Biochemist: How does a nanobody grip a helical surface crowded with carboxylates, which are costly to pull out of water, and offering only a small hydrophobic patch? That is the problem at this site on a Flavobacterium histidine kinase.

The target sequence is: MTNLTIFYTDDDEDDLSFFEDAVESLPEKIQLKTYNGGDKLLVAIYNPPPTPHVVFLDLNMPGKNGFDVLTELRNSEKKDIPVIIFSTSNEPGIIEKCRLLGANLFITKPVLMKDIVKSIEHALRINWKEFVPDTKNFVYKS

The starting nanobody is: EVQLVESGGGVVQPGGSLRLSCVASRITVSGRRMAWYRQTPGNQRDWLATIMSSGTQMYADSVKGRFTVSRDNAKNTVYLQMNSLRPEDTALYYCRDKNYDYWGQGTLVTVSS

Folding the sequences together gives this model.
Amino acid sequence: MTNLTIFYTDDDEDDLSFFEDAVESLPEKIQLKTYNGGDKLLVAIYNPPPTPHVVFLDLNMPGKNGFDVLTELRNSEKKDIPVIIFSTSNEPGIIEKCRLLGANLFITKPVLMKDIVKSIEHALRINWKEFVPDTKNFVYKS
Amino acid sequence: EVQLVESGGGVVQPGGSLRLSCVASRITVSGRRMAWYRQTPGNQRDWLATIMSSGTQMYADSVKGRFTVSRDNAKNTVYLQMNSLRPEDTALYYCRDKNYDYWGQGTLVTVSS
Repeated sequence: MTNLTIFYTDDDEDDLSFFEDAVESLPEKIQLKTYNGGDKLLVAIYNPPPTPHVVFLDLNMPGKNGFDVLTELRNSEKKDIPVIIFSTSNEPGIIEKCRLLGANLFITKPVLMKDIVKSIEHALRINWKEFVPDTKNFVYKS
Repeated sequence: EVQLVESGGGVVQPGGSLRLSCVASRITVSGRRMAWYRQTPGNQRDWLATIMSSGTQMYADSVKGRFTVSRDNAKNTVYLQMNSLRPEDTALYYCRDKNYDYWGQGTLVTVSS
């Protein structure tokens, strides 16, 4: 069975470490690649292998922020890669902006490790080929 | 060469305690993400605990409440205090620097009656 590949981009190294720890606590064998900037994520996406099954993307990063990354991806030949926004924000305006820019799912970053694990498990159960985001299913709250 | 050297493993009865040490050379543990893992034969390494750059501690559910990760910057050492040990805690225990992905050689812990 082919292992799932997750890309996660966030400029906060502790958040990168939390996410790595959550992935490593799962029984599934997952290839995780982390990037500490939006430009580094884009370089990795444009230079496979590996190709991500799903991207977790933080919004607030210096330089090329999450909105910039999402916009660029959706205007590129990699436009179909599933993108989950993984952010501390829960403001409806920000959430709607992400949906309109073409993100597949919005997850507000949980504070507890168990809830980060649940969020990753949720994302792994989605069949992205069949998932169509709407106002009812776009936001996941663990 | 960067080295992480684990020590403190040994044989202990169920319910006992051990403290593992990870001494670093050629790097500092201060401000680094340092972690402990364990491995049983035929299995992959399991993550146990991380001490973050901020000092925040994270634990796997299987060890939360029994294991404590800490660091002593003056001794350039990371610790894993293991209490209420169980036979399933028998494993080779590794220290890891998550910033640069350095690993120690491991120290063996055996929990048996």

Structural biologist: It needs partners for the charges it covers. All structures and binding changes here are computed, and none is confirmed by measurement. Numbering runs sequentially along each chain, without an antibody scheme.

Biochemist: Is the nanobody's S54N variant expected to keep, gain or lose binding?

Structural biologist: It is predicted to lose binding. Ser54, in CDR2, hydrogen-bonds to target Asp14. Asparagine can also donate a hydrogen bond but may be too long here; the variant has no reliable pose to confirm that.

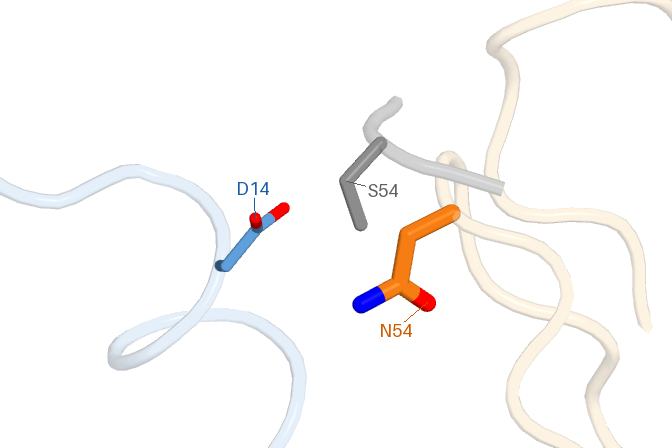
S54N beside target Asp14, with the old side chain gray, the new one orange and target residues blue. The close-ups each come from a single predicted structure, whose polar contacts are dashed; the text counts only contacts that most of the models share.

Biochemist: Does S54I/R96K weaken or strengthen binding?

Structural biologist: It weakens predicted binding. Isoleucine lacks the hydroxyl that meets target Asp14, and lysine may not span target Glu20 and Glu24 as Arg96 does from CDR3. Either substitution could be responsible.

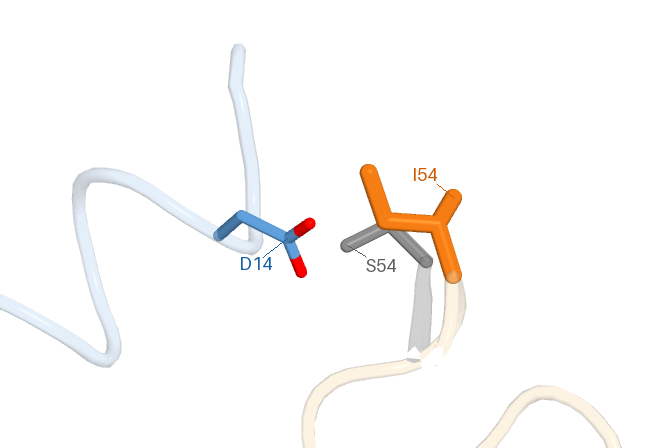
S54I near target Asp14, overlaid on the earlier design's pose.

Biochemist: Could M52E weaken the interaction?

Structural biologist: Yes, that is the prediction. Met52, in CDR2, lies against target Asp14, Ser17 and Phe18. Glutamate probably brings an unwelcome negative charge to this acidic surface.

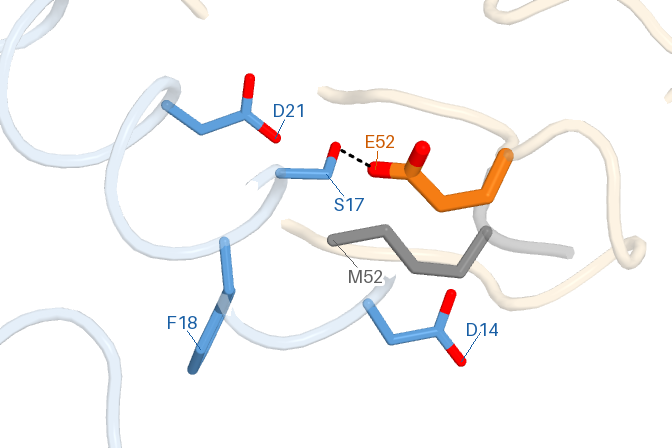
M52E among target Asp14, Ser17, Phe18 and Asp21.

Biochemist: What is expected of T28I/M52E?

Structural biologist: A predicted loss. Thr28, in CDR1, has no consistent target contact, so the likelier cause is Glu52, which is already unfavorable alone. The starting nanobody remains the working design.

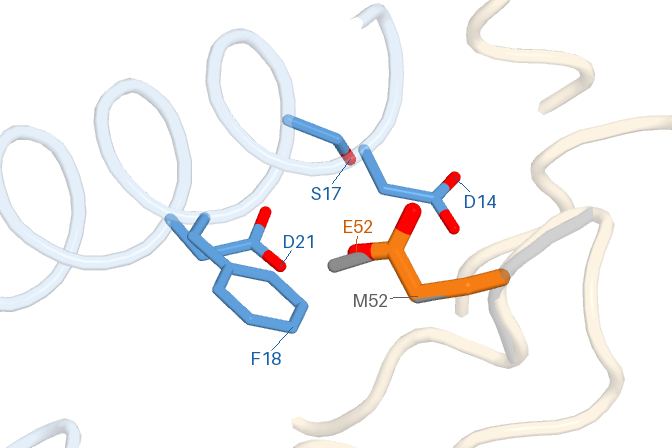
M52E overlaid on the earlier pose, with target Asp14, Ser17, Phe18 and Asp21.

Biochemist: Does S53F/R96E weaken or strengthen binding?

Structural biologist: It weakens it in the model. Phenylalanine cannot keep the hydrogen bond from CDR2's Ser53 to target Asp14, and Glu96 reverses a charge facing target Glu20 and Glu24. Both plausibly hurt.

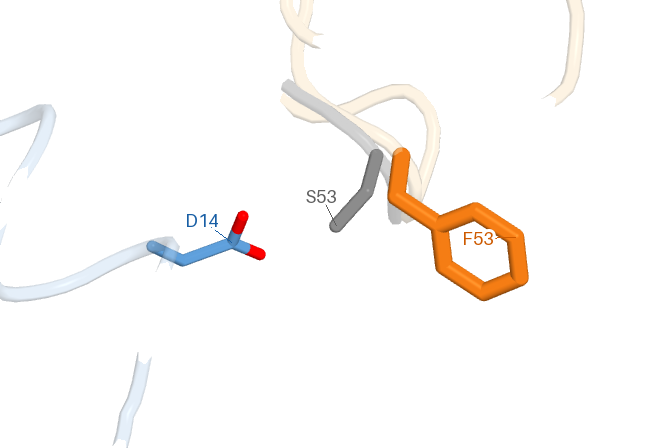
S53F near target Asp14, overlaid on the earlier pose.

Biochemist: Could S54K/M58H weaken the interaction?

Structural biologist: Unlikely; it is predicted to strengthen it, and becomes the working design. In CDR2, His58 keeps methionine's packing against target Phe18 and Met113 and adds packing and a hydrogen bond with target Asp21. Lys54 only grazes target Asp14, giving up serine's hydrogen bond, and binder Arg33 loses its bond to the backbone of target Glu13. The contacts point toward histidine, but neither substitution is tested alone.

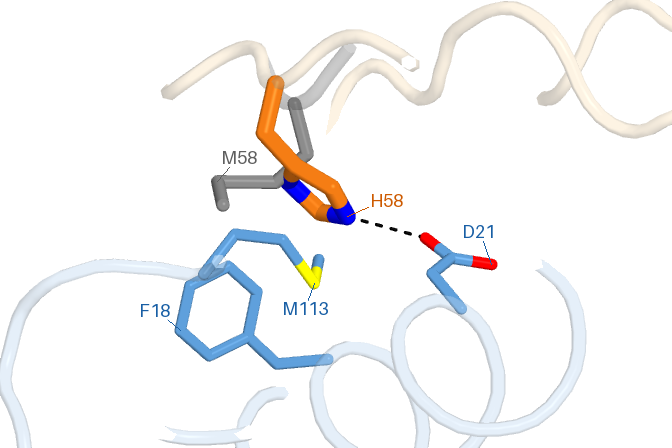
M58H with target Phe18, Asp21 and Met113.

Biochemist: Is adding M52H expected to keep, gain or lose binding?

Structural biologist: A large gain is predicted, and it is carried forward. His52 still rests against target Ser17 and Phe18, leaves Asp14, and hydrogen-bonds to Ser17 and Asp21. Its ring seems to supply both packing and polar partners. Binder Trp47, Thr50 and Thr56 also gain packing against target Met113, Asp21 and Phe18, respectively, while binder Arg33 loses its salt bridge to target Glu13.

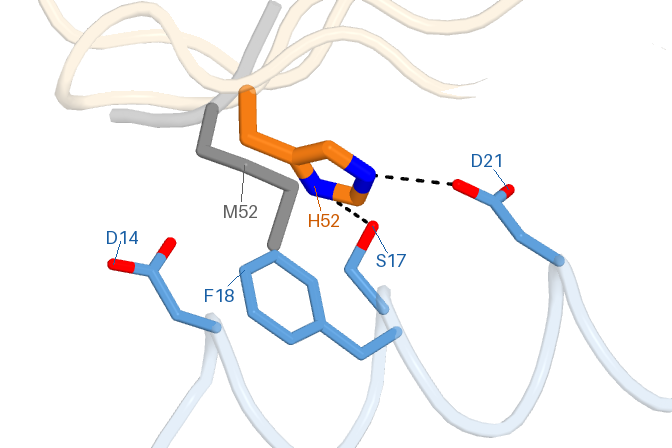
M52H with target Asp14, Ser17, Phe18 and Asp21.

Biochemist: Does S53G/R96H weaken or strengthen binding?

Structural biologist: It sharply weakens computed binding. Glycine removes the hydroxyl serving target Asp14. Histidine, shorter than arginine and mostly neutral, is probably a poor replacement in the salt bridge to target Glu20. Their shares cannot be separated.

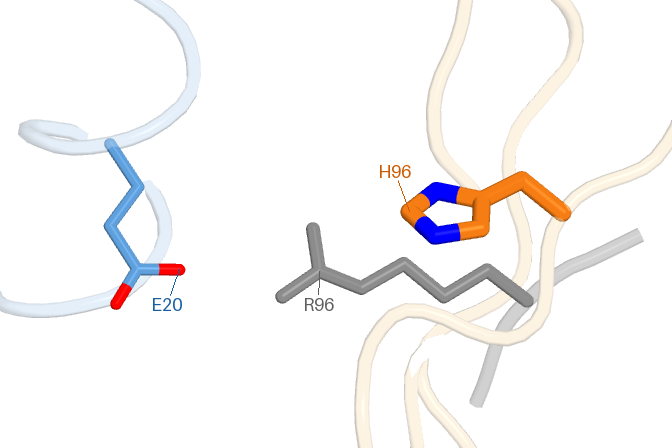
R96H beside target Glu20.

Biochemist: Could H52Y/K54N weaken the interaction?

Structural biologist: Yes, greatly, by prediction. Tyrosine may not reproduce His52's hydrogen bonds to target Ser17 and Asp21. Lys54 has little contact to lose, though asparagine there was unfavorable earlier against serine, so both remain suspects.

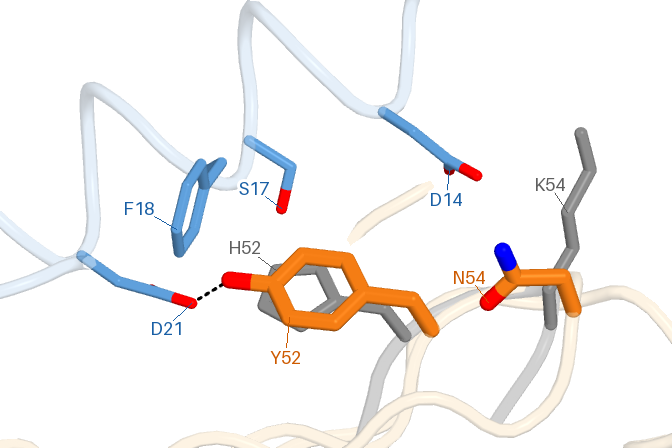
H52Y/K54N with target Asp14, Ser17, Phe18 and Asp21.

Biochemist: Should H52T keep, gain or lose binding?

Structural biologist: It is expected to lose a great deal. Threonine is polar, but probably too short to reach both target Ser17 and Asp21 while covering Phe18 as histidine does.

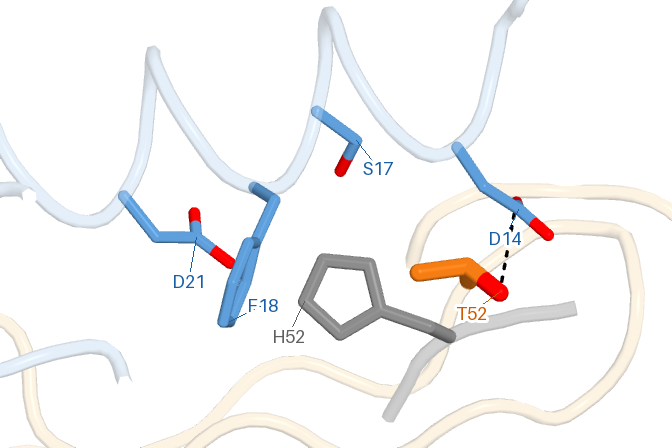
H52T with target Asp14, Ser17, Phe18 and Asp21.

Biochemist: Does K98T weaken or strengthen binding?

Structural biologist: It weakens modelled binding severely. Lys98, in CDR3, forms salt bridges with target Glu20 and Asp21 and hydrogen-bonds to the side chain and backbone of target Ser17. Threonine has neither the charge nor the reach, so that network presumably goes.

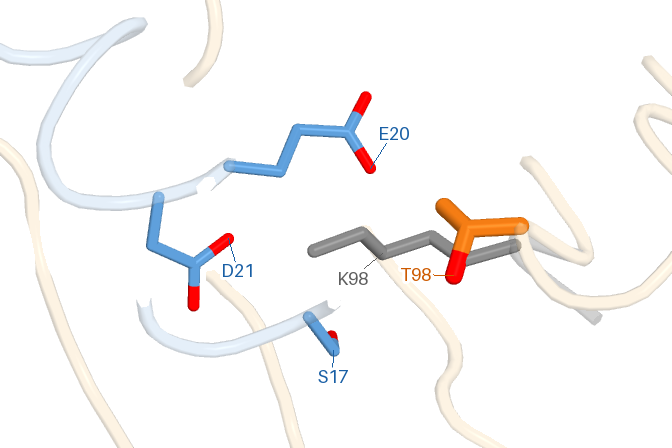
K98T overlaid on the earlier pose, with target Ser17, Glu20 and Asp21.

Biochemist: Could R33Y/T56D weaken the interaction?

Structural biologist: Yes, a large loss is predicted. In the working design, CDR1's Arg33 forms a salt bridge with target Asp14, bonds to the Glu13 backbone again, and packs against both and Ser17. Tyrosine removes that charge, while Asp56 in CDR2 would put a carboxylate where threonine meets target Phe18. Either could be costly.

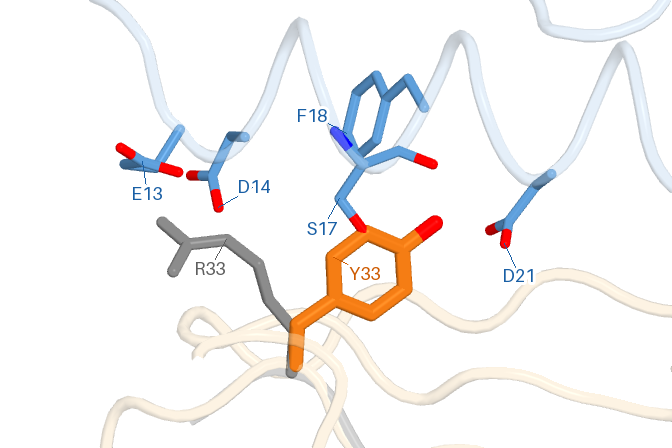
R33Y overlaid on the earlier pose, with target Glu13, Asp14, Ser17, Phe18 and Asp21.

Biochemist: Is H52Y alone expected to keep, gain or lose binding?

Structural biologist: It loses heavily in the prediction, with no change at binder position 54 needed. A ring alone appears insufficient: tyrosine is larger, and its hydroxyl is probably misplaced for target Ser17 and Asp21.

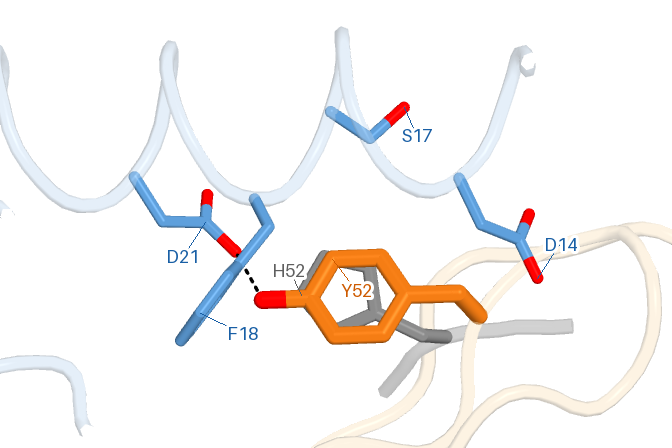
H52Y with target Asp14, Ser17, Phe18 and Asp21.

Biochemist: Does R33N weaken or strengthen binding?

Structural biologist: It greatly strengthens predicted binding and joins the working design. Asn33 hydrogen-bonds to target Asp14 in place of the salt bridge, stays against Ser17 and lets go of Glu13. Binder Lys98 gains packing against target Ser17. A compact donor may fit more easily than a long, flexible arginine, but the contacts do not fully explain so large a gain.

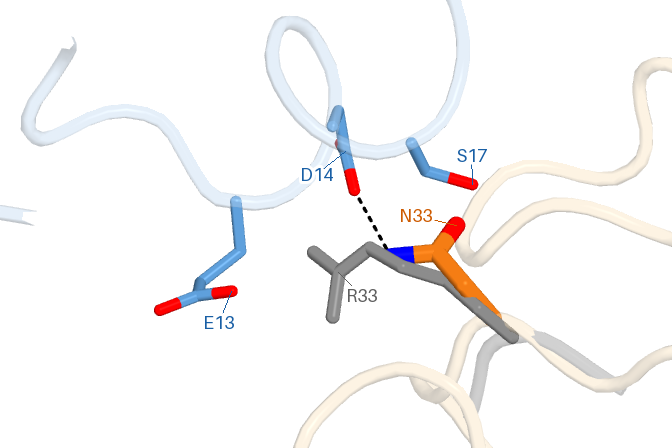
R33N with target Glu13, Asp14 and Ser17.

Biochemist: Could N33Y weaken the interaction?

Structural biologist: Yes, the computed loss is large. Tyrosine is probably too bulky for the spot where asparagine meets target Asp14 and Ser17, although no dependable pose shows this.

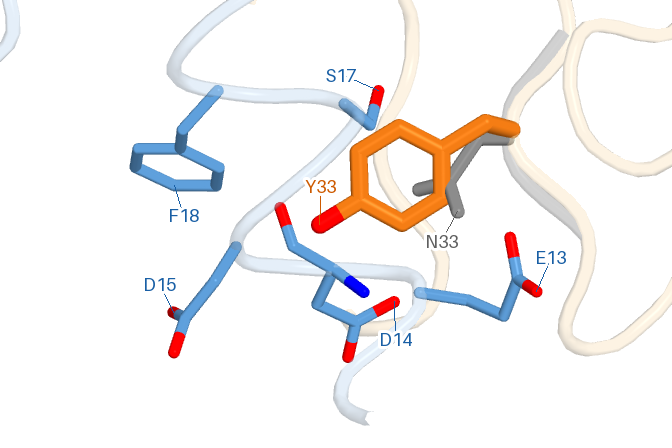
N33Y overlaid on the earlier pose, with target Glu13, Asp14, Asp15, Ser17 and Phe18.

Biochemist: Is S53Y/R96W expected to keep, gain or lose binding?

Structural biologist: It is expected to lose substantially. Large aromatics replace both the serine bonded to target Asp14 and the arginine paired with target Glu20. Crowding, lost charge or both could account for it.

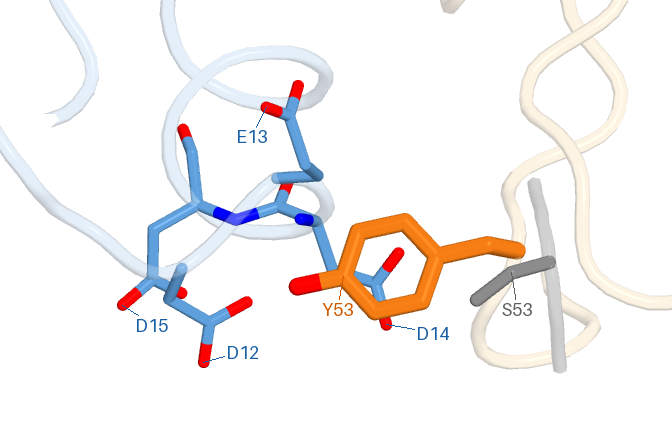
S53Y overlaid on the earlier pose, with target Asp12, Glu13, Asp14 and Asp15.

Biochemist: Which design comes out best overall?

Structural biologist: R33N/M52H/S54K/M58H, which has a confidently modelled interface and is predicted to bind far better than the start.

Its sequence is: EVQLVESGGGVVQPGGSLRLSCVASRITVSGRNMAWYRQTPGNQRDWLATIHSKGTQHYADSVKGRFTVSRDNAKNTVYLQMNSLRPEDTALYYCRDKNYDYWGQGTLVTVSS

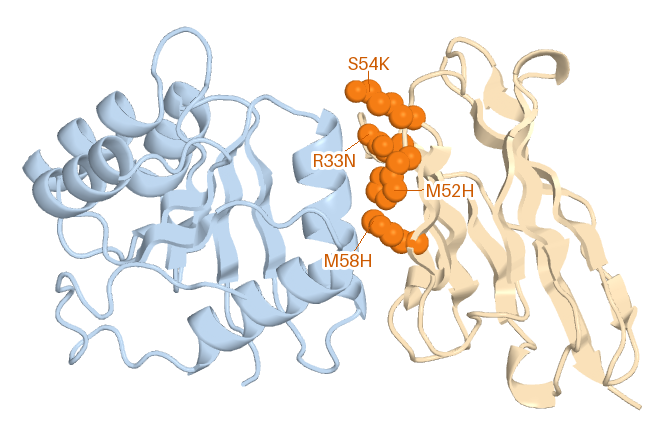
The final complex, with the target pale blue, the binder pale orange and the side chains that differ from the start as orange spheres.

Biochemist: What does this target want from a binder?

Structural biologist: The predictions favor compact hydrogen-bond donors, binder Asn33 and Ser53, at target Asp14. They favor histidines at binder positions 52 and 58, which cover target Phe18 while bonding to Asp21. Long cations suit CDR3, where Arg96 pairs with target Glu20, and Lys98 with Glu20 and Asp21. Binder Tyr37, Trp47 and Thr50, never varied, complete the interface around target Asp21, Glu24 and Ser25.

The evidence is clearest at binder positions 33, 52 and 98, since 53, 58 and 96 change only in pairs. The losing designs lack reliable poses, so their explanations remain inferences. Still, the predictions argue against glutamate, threonine or tyrosine at 52, tyrosine at 33, and giving up the CDR3 charges. Even on this acidic surface, they can favor a well-placed neutral donor over a positive charge.